The target is the UPF0125 protein F4X98_04180, from Gammaproteobacteria.

Target sequence: MKIELVHTDADGTRTACVDVPVGTTVADAVAVSRFAGKGAAAFAVYGRPVRHDRILEEGDRVELLSELLVDPKDARRMRAVHQGSGKETPMKRGAK

Starting minibinder sequence: SEEEFYEVMDKGEDAIENRDEDGIRYIMENELGVDIEEYEEEIKSEEGLIYLFYIFLMIYQFRYLLKNQ

Folding the sequences together gives this model.
């Protein structure tokens, strides 16, 4: 059966198509694709969460999910520390 | 838009950090378009709710990146 895989991160979008036996799981399909060893944070099929052991069906499109990017709050915090000469005072960032 | 994306992600991560279950449910329904009734069993516990919310944030990120590339 033919399975499509899609991976997207900050660097771009990559796709693969694999031909796998009936009964193949999400993890199995990833392992035989170019995405083997990618270490996806989670998986989805058509925007619905699935586990690595989900048995795939003909024509399924597996979405390989990435870790959340640096959120603006963390980025803003890191910049403030850098500009503040790198002092670490975990408790001094009250309401911001 | 890019501003909307980062605003949603920032609100979501704040809600996780503060363990704001009501805020998480609100964001899931109103920002992420999730039918939380479908996931009633998963969200009975705080751990289940936060775990599922994190995955839906990743799905939202995936769709944003796919659309803007």
């Amino acid at each position: 059966m033919k399975i499509e895989l899609v991976h997207t991160d900050a660097d771009g979008t990559r796709t693969a198509c694999v031909d796998v036996p009936v009964g193949t799981t999400v993890a199995d399909a990833v392992a035989v694709s170019r995405f083997a060893g990618k270490g996806a944070a989670a998986f989805a099929v058509y925007g619905r969460p699935v586990r690595h052991d989900r048995i795939l069906e003909e024509g399924d499109r597996v979405e390989l999910l990435s870790e959340l990017l640096v959120d603006p709050k963390d980025a803003r915090r890191m910049r403030a520390v850098h500009q503040g000469s790198g002092k670490e005072t975990p408790m001094k960032r009250g309401a911001k | 838009s890019e501003e909307e994306f980062y605003e949603v992600m920032d609100k979501g991560e704040d809600a996780i950090e503060n363990r704001d279950e009501d805020g998480i449910r609100y964001i899931m329904e109103n920002e992420l378009g999730v039918d939380i009734e479908e996931y009633e069993e998963e969200i009975k516990s705080e751990e289940g709710l936060i775990y599922l919310f994190y995955i839906f944030l990743m799905i939202y990120q995936f769709r944003y990146l796919l659309k803007n590339q």

All structures and binding outcomes described here are computational predictions, and none has been measured.

## Candidate 1: F56->H

Binder F56, on helix 4, rests against target P49. With histidine in its place, predicted affinity falls relative to the starting design, which remains the baseline. H56 still meets the proline, but a smaller, more polar ring probably covers it less well. Binder Y54 also loses its hydrogen bond to target E67.

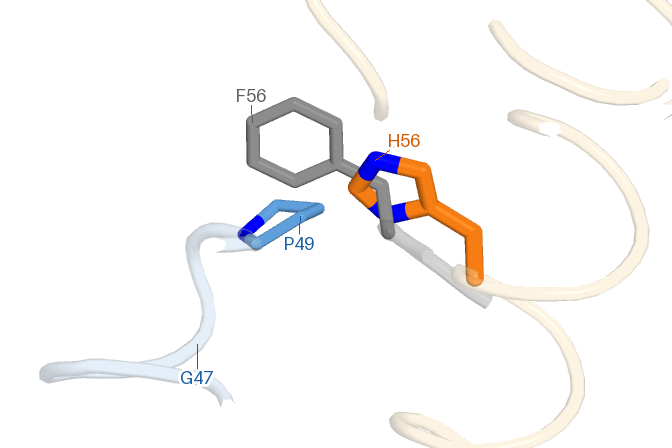
Binder F56->H beside target G47 and P49, with the old side chain in gray, the new one in orange and target residues in blue. Here and below, any dashes link polar atoms that lie close in one sampled model; the text goes by what most predictions agree on, which may be fewer bonds.

## Candidate 2: F62->L

Leucine replaces binder F62, whose ring reaches from helix 4 across target V6, T8, E63 and L65. The result is a predicted loss. L62 keeps all these partners except V6, suggesting that it is too small to span this patch of strands.

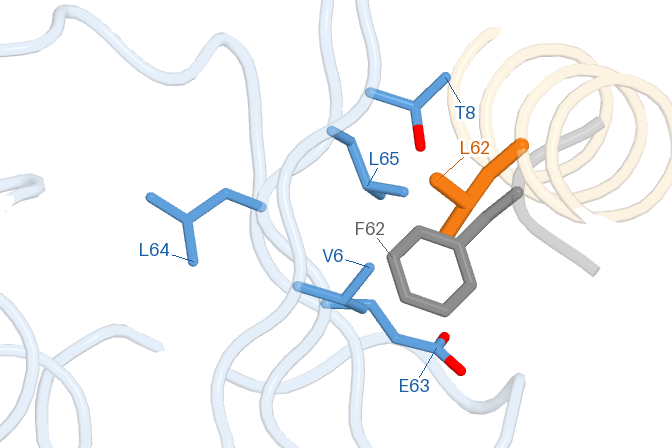
Binder F62->L among target V6, T8, E63, L64 and L65.

## Candidate 3: Q61->E

Binder Q61, on helix 4, hydrogen-bonds to the backbone of target S66, E67 and L69 and lies against L68 and L69. Predicted affinity falls with glutamate. E61 retains the packing but bonds to the backbone of target L69 and V70, probably because a carboxylate cannot donate hydrogen bonds as the amide does.

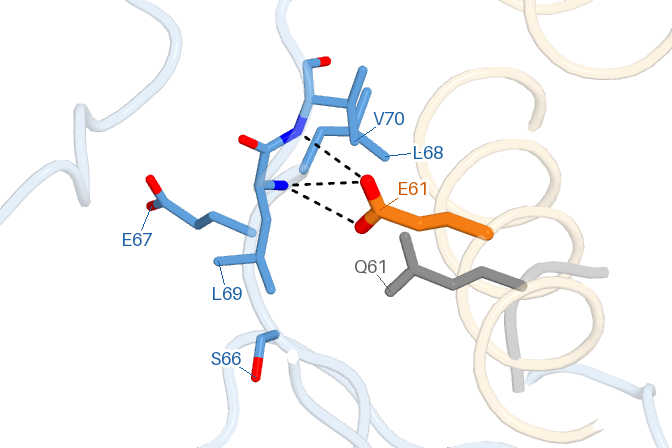
Binder Q61->E along the target loop from S66 to V70.

## Candidate 4: E4->R

This replacement reverses the charge of binder E4, a helix 1 residue with no lasting target contact. Predicted affinity rises, and R4 enters the baseline. The arginine finds no stable partner either. A like-charge pairing of binder D10 with target D71 disappears, but it also does so in the three preceding losses, so the contacts leave the gain unexplained.

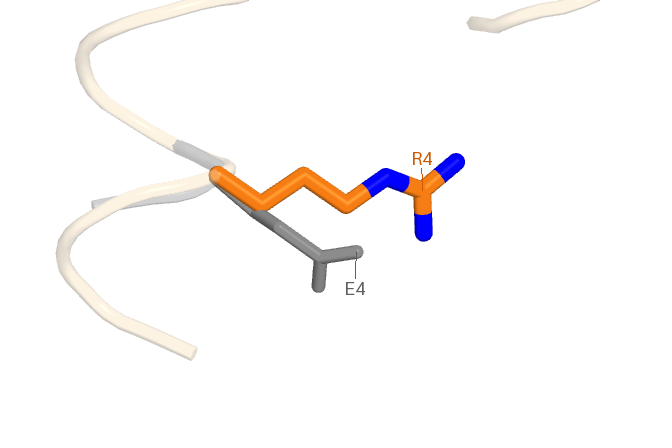
Binder E4->R, with the old binder laid onto the new pose and no target residue near enough to draw.

## Candidate 5: Y51->I + F62->I

On binder helix 4, Y51 has no regular partner, while F62 covers target V6, T8, E63 and L65. Changing both to isoleucine brings a large predicted loss, and the binder can no longer be placed reliably. Removing the F62 ring is a plausible cause, given candidate 2, though Y51->I may contribute.

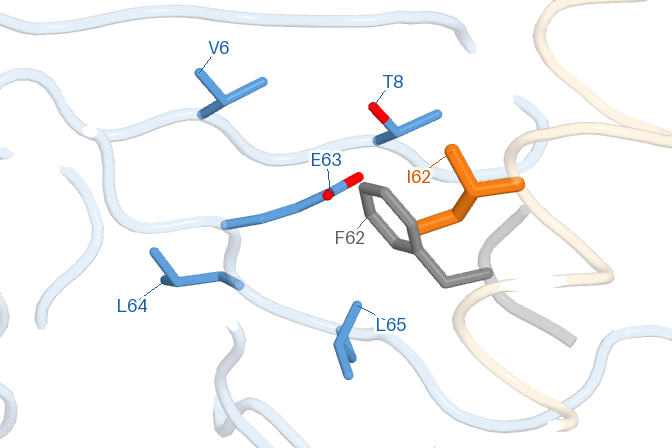
Binder F62->I with target V6, T8, E63, L64 and L65.

## Candidate 6: M9->I + L65->K

Binder M9, on helix 1, touches target L68 and P72, and binder L65, on helix 4, touches target T8 and D9. Predicted affinity falls when both are replaced. I9 retains only target L68, while K65 lies against target T8 and L69. Isoleucine's shorter reach or the cost of partly burying lysine's charge could be responsible.

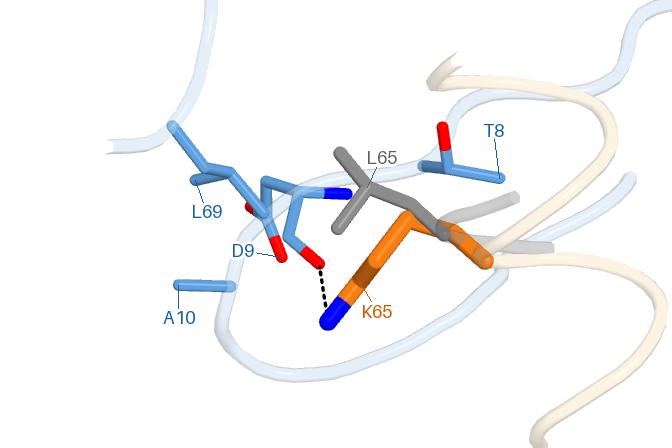
Binder L65->K near target T8, D9, A10 and L69.

## Candidate 7: F62->L + L66->E

Binder F62 spans target V6, T8, E63 and L65, and binder L66, a helical turn away, meets target T13. The paired replacements give a predicted loss. L62 reaches only target T8 and L65. E66 trades its packing for a salt bridge to target R61, which now also lies near the like charge of binder R63. The bridge apparently cannot offset these costs.

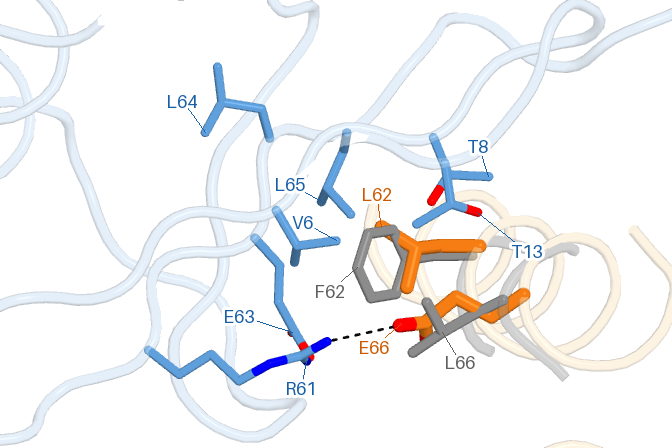
Binder F62->L + L66->E with target V6, T8, T13, R61, E63 and L65.

## Candidate 8: L65->P

Proline replaces binder L65, which rests on target T8 and D9. Predicted affinity falls sharply, and no dependable bound arrangement emerges. Proline lacks the backbone hydrogen needed for helical bonding, so it probably distorts the end of helix 4.

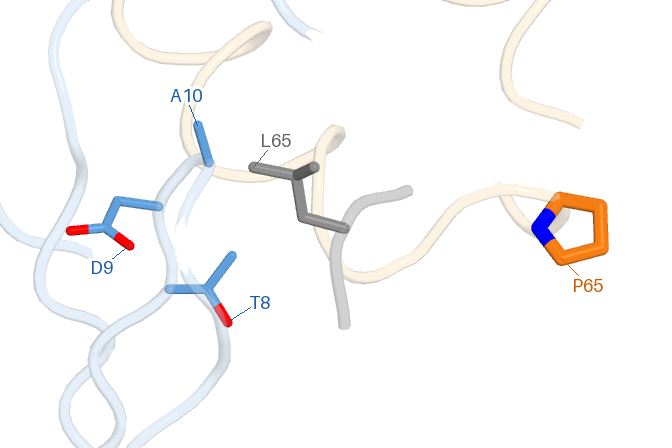
Binder L65->P, laid onto the earlier design's pose, beside target T8, D9 and A10.

## Candidate 9: E3->K + Y54->R

Binder E3, on helix 1, makes no persistent contact, whereas Y54, on helix 4, leans on target L68. Together the replacements yield a predicted gain, and both are carried forward. K3 remains unpartnered, R54 only grazes target L68, and binder I55 picks up target A42. Making this acidic binder less negative may suit the target's nearby acidic residues, but the contacts explain little and neither replacement can be credited alone.

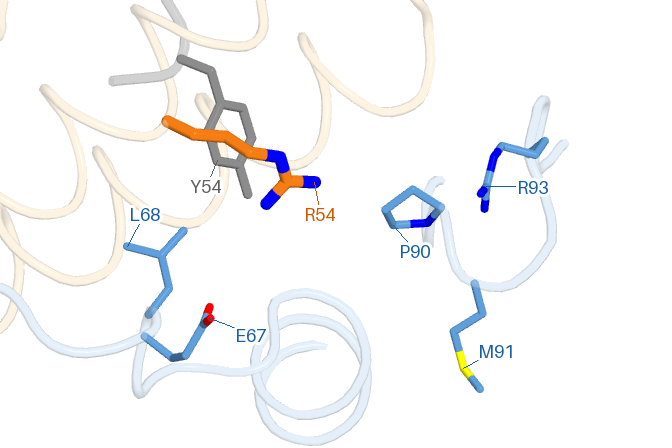
Binder Y54->R with target E67, L68, P90, M91 and R93.

## Candidate 10: E38->L + M58->D

Binder E38, on helix 3, forms a salt bridge with target R48, and M58, on helix 4, nestles among target A41, L65 and L68. Replacing both causes a large predicted loss and leaves the binder's placement uncertain. Leucine cannot form the bridge, and aspartate brings charge to a nonpolar patch, so either or both could be at fault.

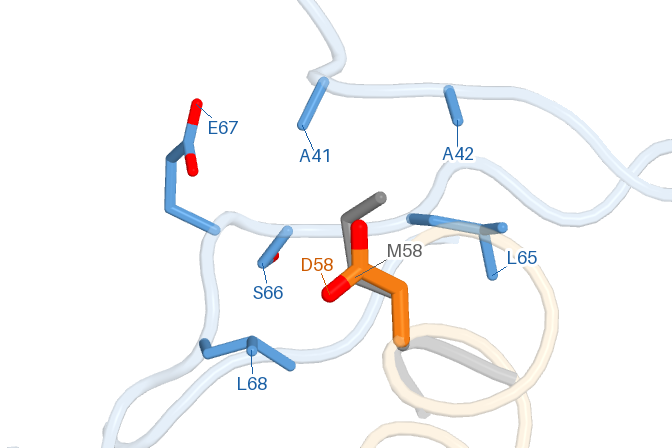
Binder M58->D, laid onto the earlier design's pose, near target A41, A42 and L65 to L68.

## Candidate 11: M9->D + Q61->E

Binder M9 contacts target L68, while binder Q61 lies on target L68 and L69 and bonds to the backbone of E67 and L69. With both made acidic, predicted affinity falls steeply. D9 scarcely reaches target L68, and E61 keeps only the L68 contact and the L69 backbone bond. The loss is larger than with Q61->E alone on the starting design, hinting that charge is unwelcome beside target L68.

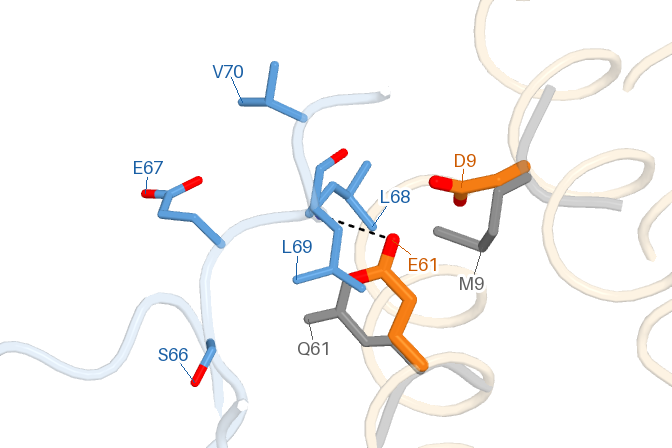
Binder M9->D + Q61->E around target residues S66 to V70.

## Candidate 12: D10->F + E13->L

On helix 1 of the baseline, D10 forms salt bridges with target R76 and R79, and E13 just brushes R76. Predicted affinity rises with the two hydrophobic replacements, and both are kept. F10 settles against target A75 and R79, and L13 against target V70, D71 and P72. The added packing seems to outweigh the salt bridges, which often contribute little when exposed to water, though each residue's share is unknown.

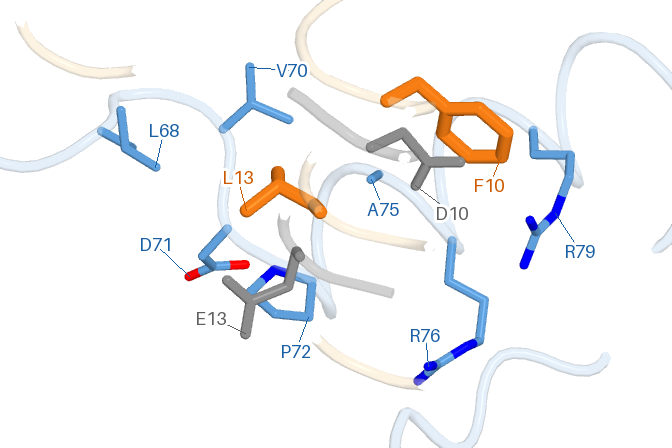
Binder D10->F + E13->L with target V70, D71, P72, A75, R76 and R79.

## Candidate 13: V8->I + K11->A

Binder V8 and K11 sit on helix 1 without consistently touching the target. Predicted affinity is essentially unchanged by their replacement, so the baseline stands. Neither new residue engages the target, which probably accounts for the neutral result, although binder F10 loses its contact with target R79.

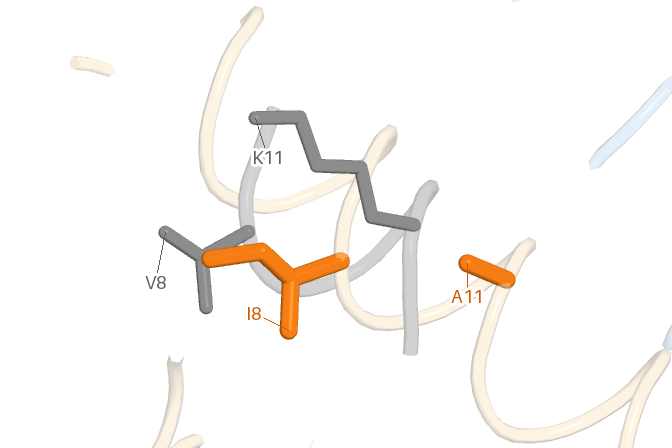
Binder V8->I + K11->A, with no target residue close enough to show.

## Candidate 14: F10->M + Q61->L

Binder F10 lies on target A75 and R79, while binder Q61 holds the target loop from E67 to L69 through packing and backbone hydrogen bonds. This candidate shows a predicted loss. M10 keeps only target R79, L61 has no stable contact, and binder L13 loses target V70 and D71. The inability of leucine's side chain to hydrogen-bond is a likely factor, as is the missing aromatic ring.

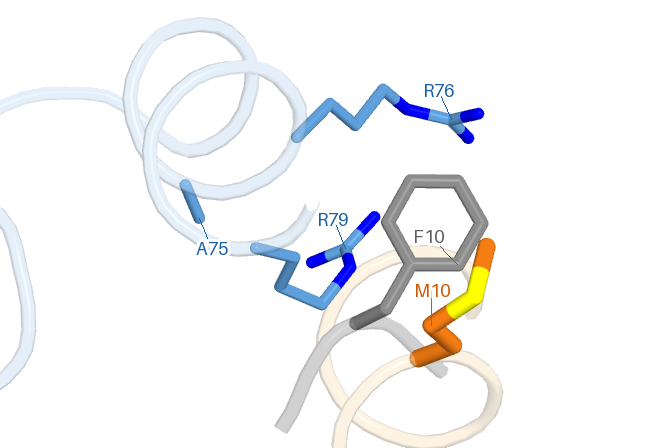
Binder F10->M beside target A75, R76 and R79.

## Candidate 15: F56->W + L65->K

Binder F56 covers target P49, and binder L65 touches target T8, D9 and L69. Predicted affinity falls markedly with tryptophan and lysine. W56 stays on the proline, but K65 retains only target T8, and binder Q69 loses its bond to the target D9 backbone. Lysine may loosen this end of the interface, consistent with candidate 6, although neither candidate isolates it.

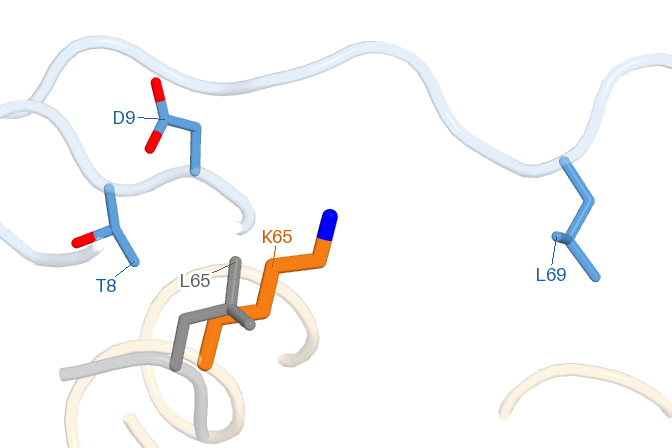
Binder L65->K with target T8, D9 and L69.

## Candidate 16: Y6->A + F62->V

Binder Y6, on helix 1, meets target V70, while binder F62 spans target V6, T8, E63 and L65. Shrinking both produces a large predicted loss. A6 has no lasting partner, V62 only skims target T8, E63 and L65, and binder I59 loses target G47. Both new side chains are probably too short for the surfaces they face.

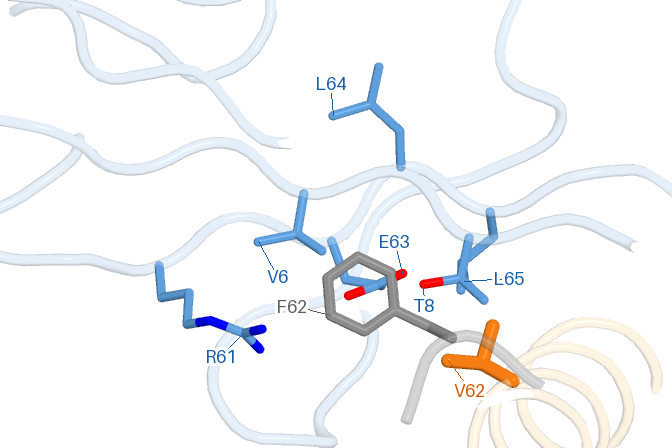
Binder F62->V among target V6, T8, R61, E63, L64 and L65.

## The resulting design

The best design is candidate 12, which carries E3->K + E4->R + D10->F + E13->L + Y54->R. It shows a large predicted gain over the start, and its interface is modelled with confidence.

Final sequence: SEKRFYEVMFKGLDAIENRDEDGIRYIMENELGVDIEEYEEEIKSEEGLIYLFRIFLMIYQFRYLLKNQ

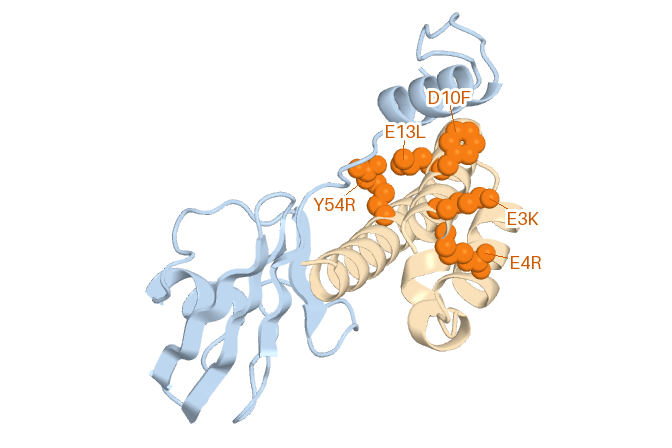
The whole final complex, with the target pale blue, the binder pale orange and side chains that differ from the start as orange spheres.

The predictions favor a largely hydrophobic helix 4 laid across the target's strands and loops. Binder I55, F56 and I59 gather around target P49, while M9, L57 and M58 surround target L68. Single replacements support phenylalanine over histidine at binder position 56, phenylalanine over leucine at 62, and glutamine over glutamate at 61, where the amide bonds to the target backbone. Leucine is preferred at binder position 65, though that evidence comes from proline and from paired replacements.

On helix 1, the predictions favor bulky nonpolar residues at positions 10 and 13 together, facing the target between V70 and R79. Polar contacts complete the modelled interface: binder D14, E17 and E38 pair with target R79, R76 and R48 respectively, and binder Q69 bonds to target D9 and T13. None of these is tested alone. Positive residues at binder position 4, and jointly at 3 and 54, are also favored, for reasons the contacts do not reveal.

The changes to avoid in the binder, according to these predictions, are smaller side chains at 62, loss of the amide at 61, proline at 65, and probably charge at the packing positions 9, 58 and 65.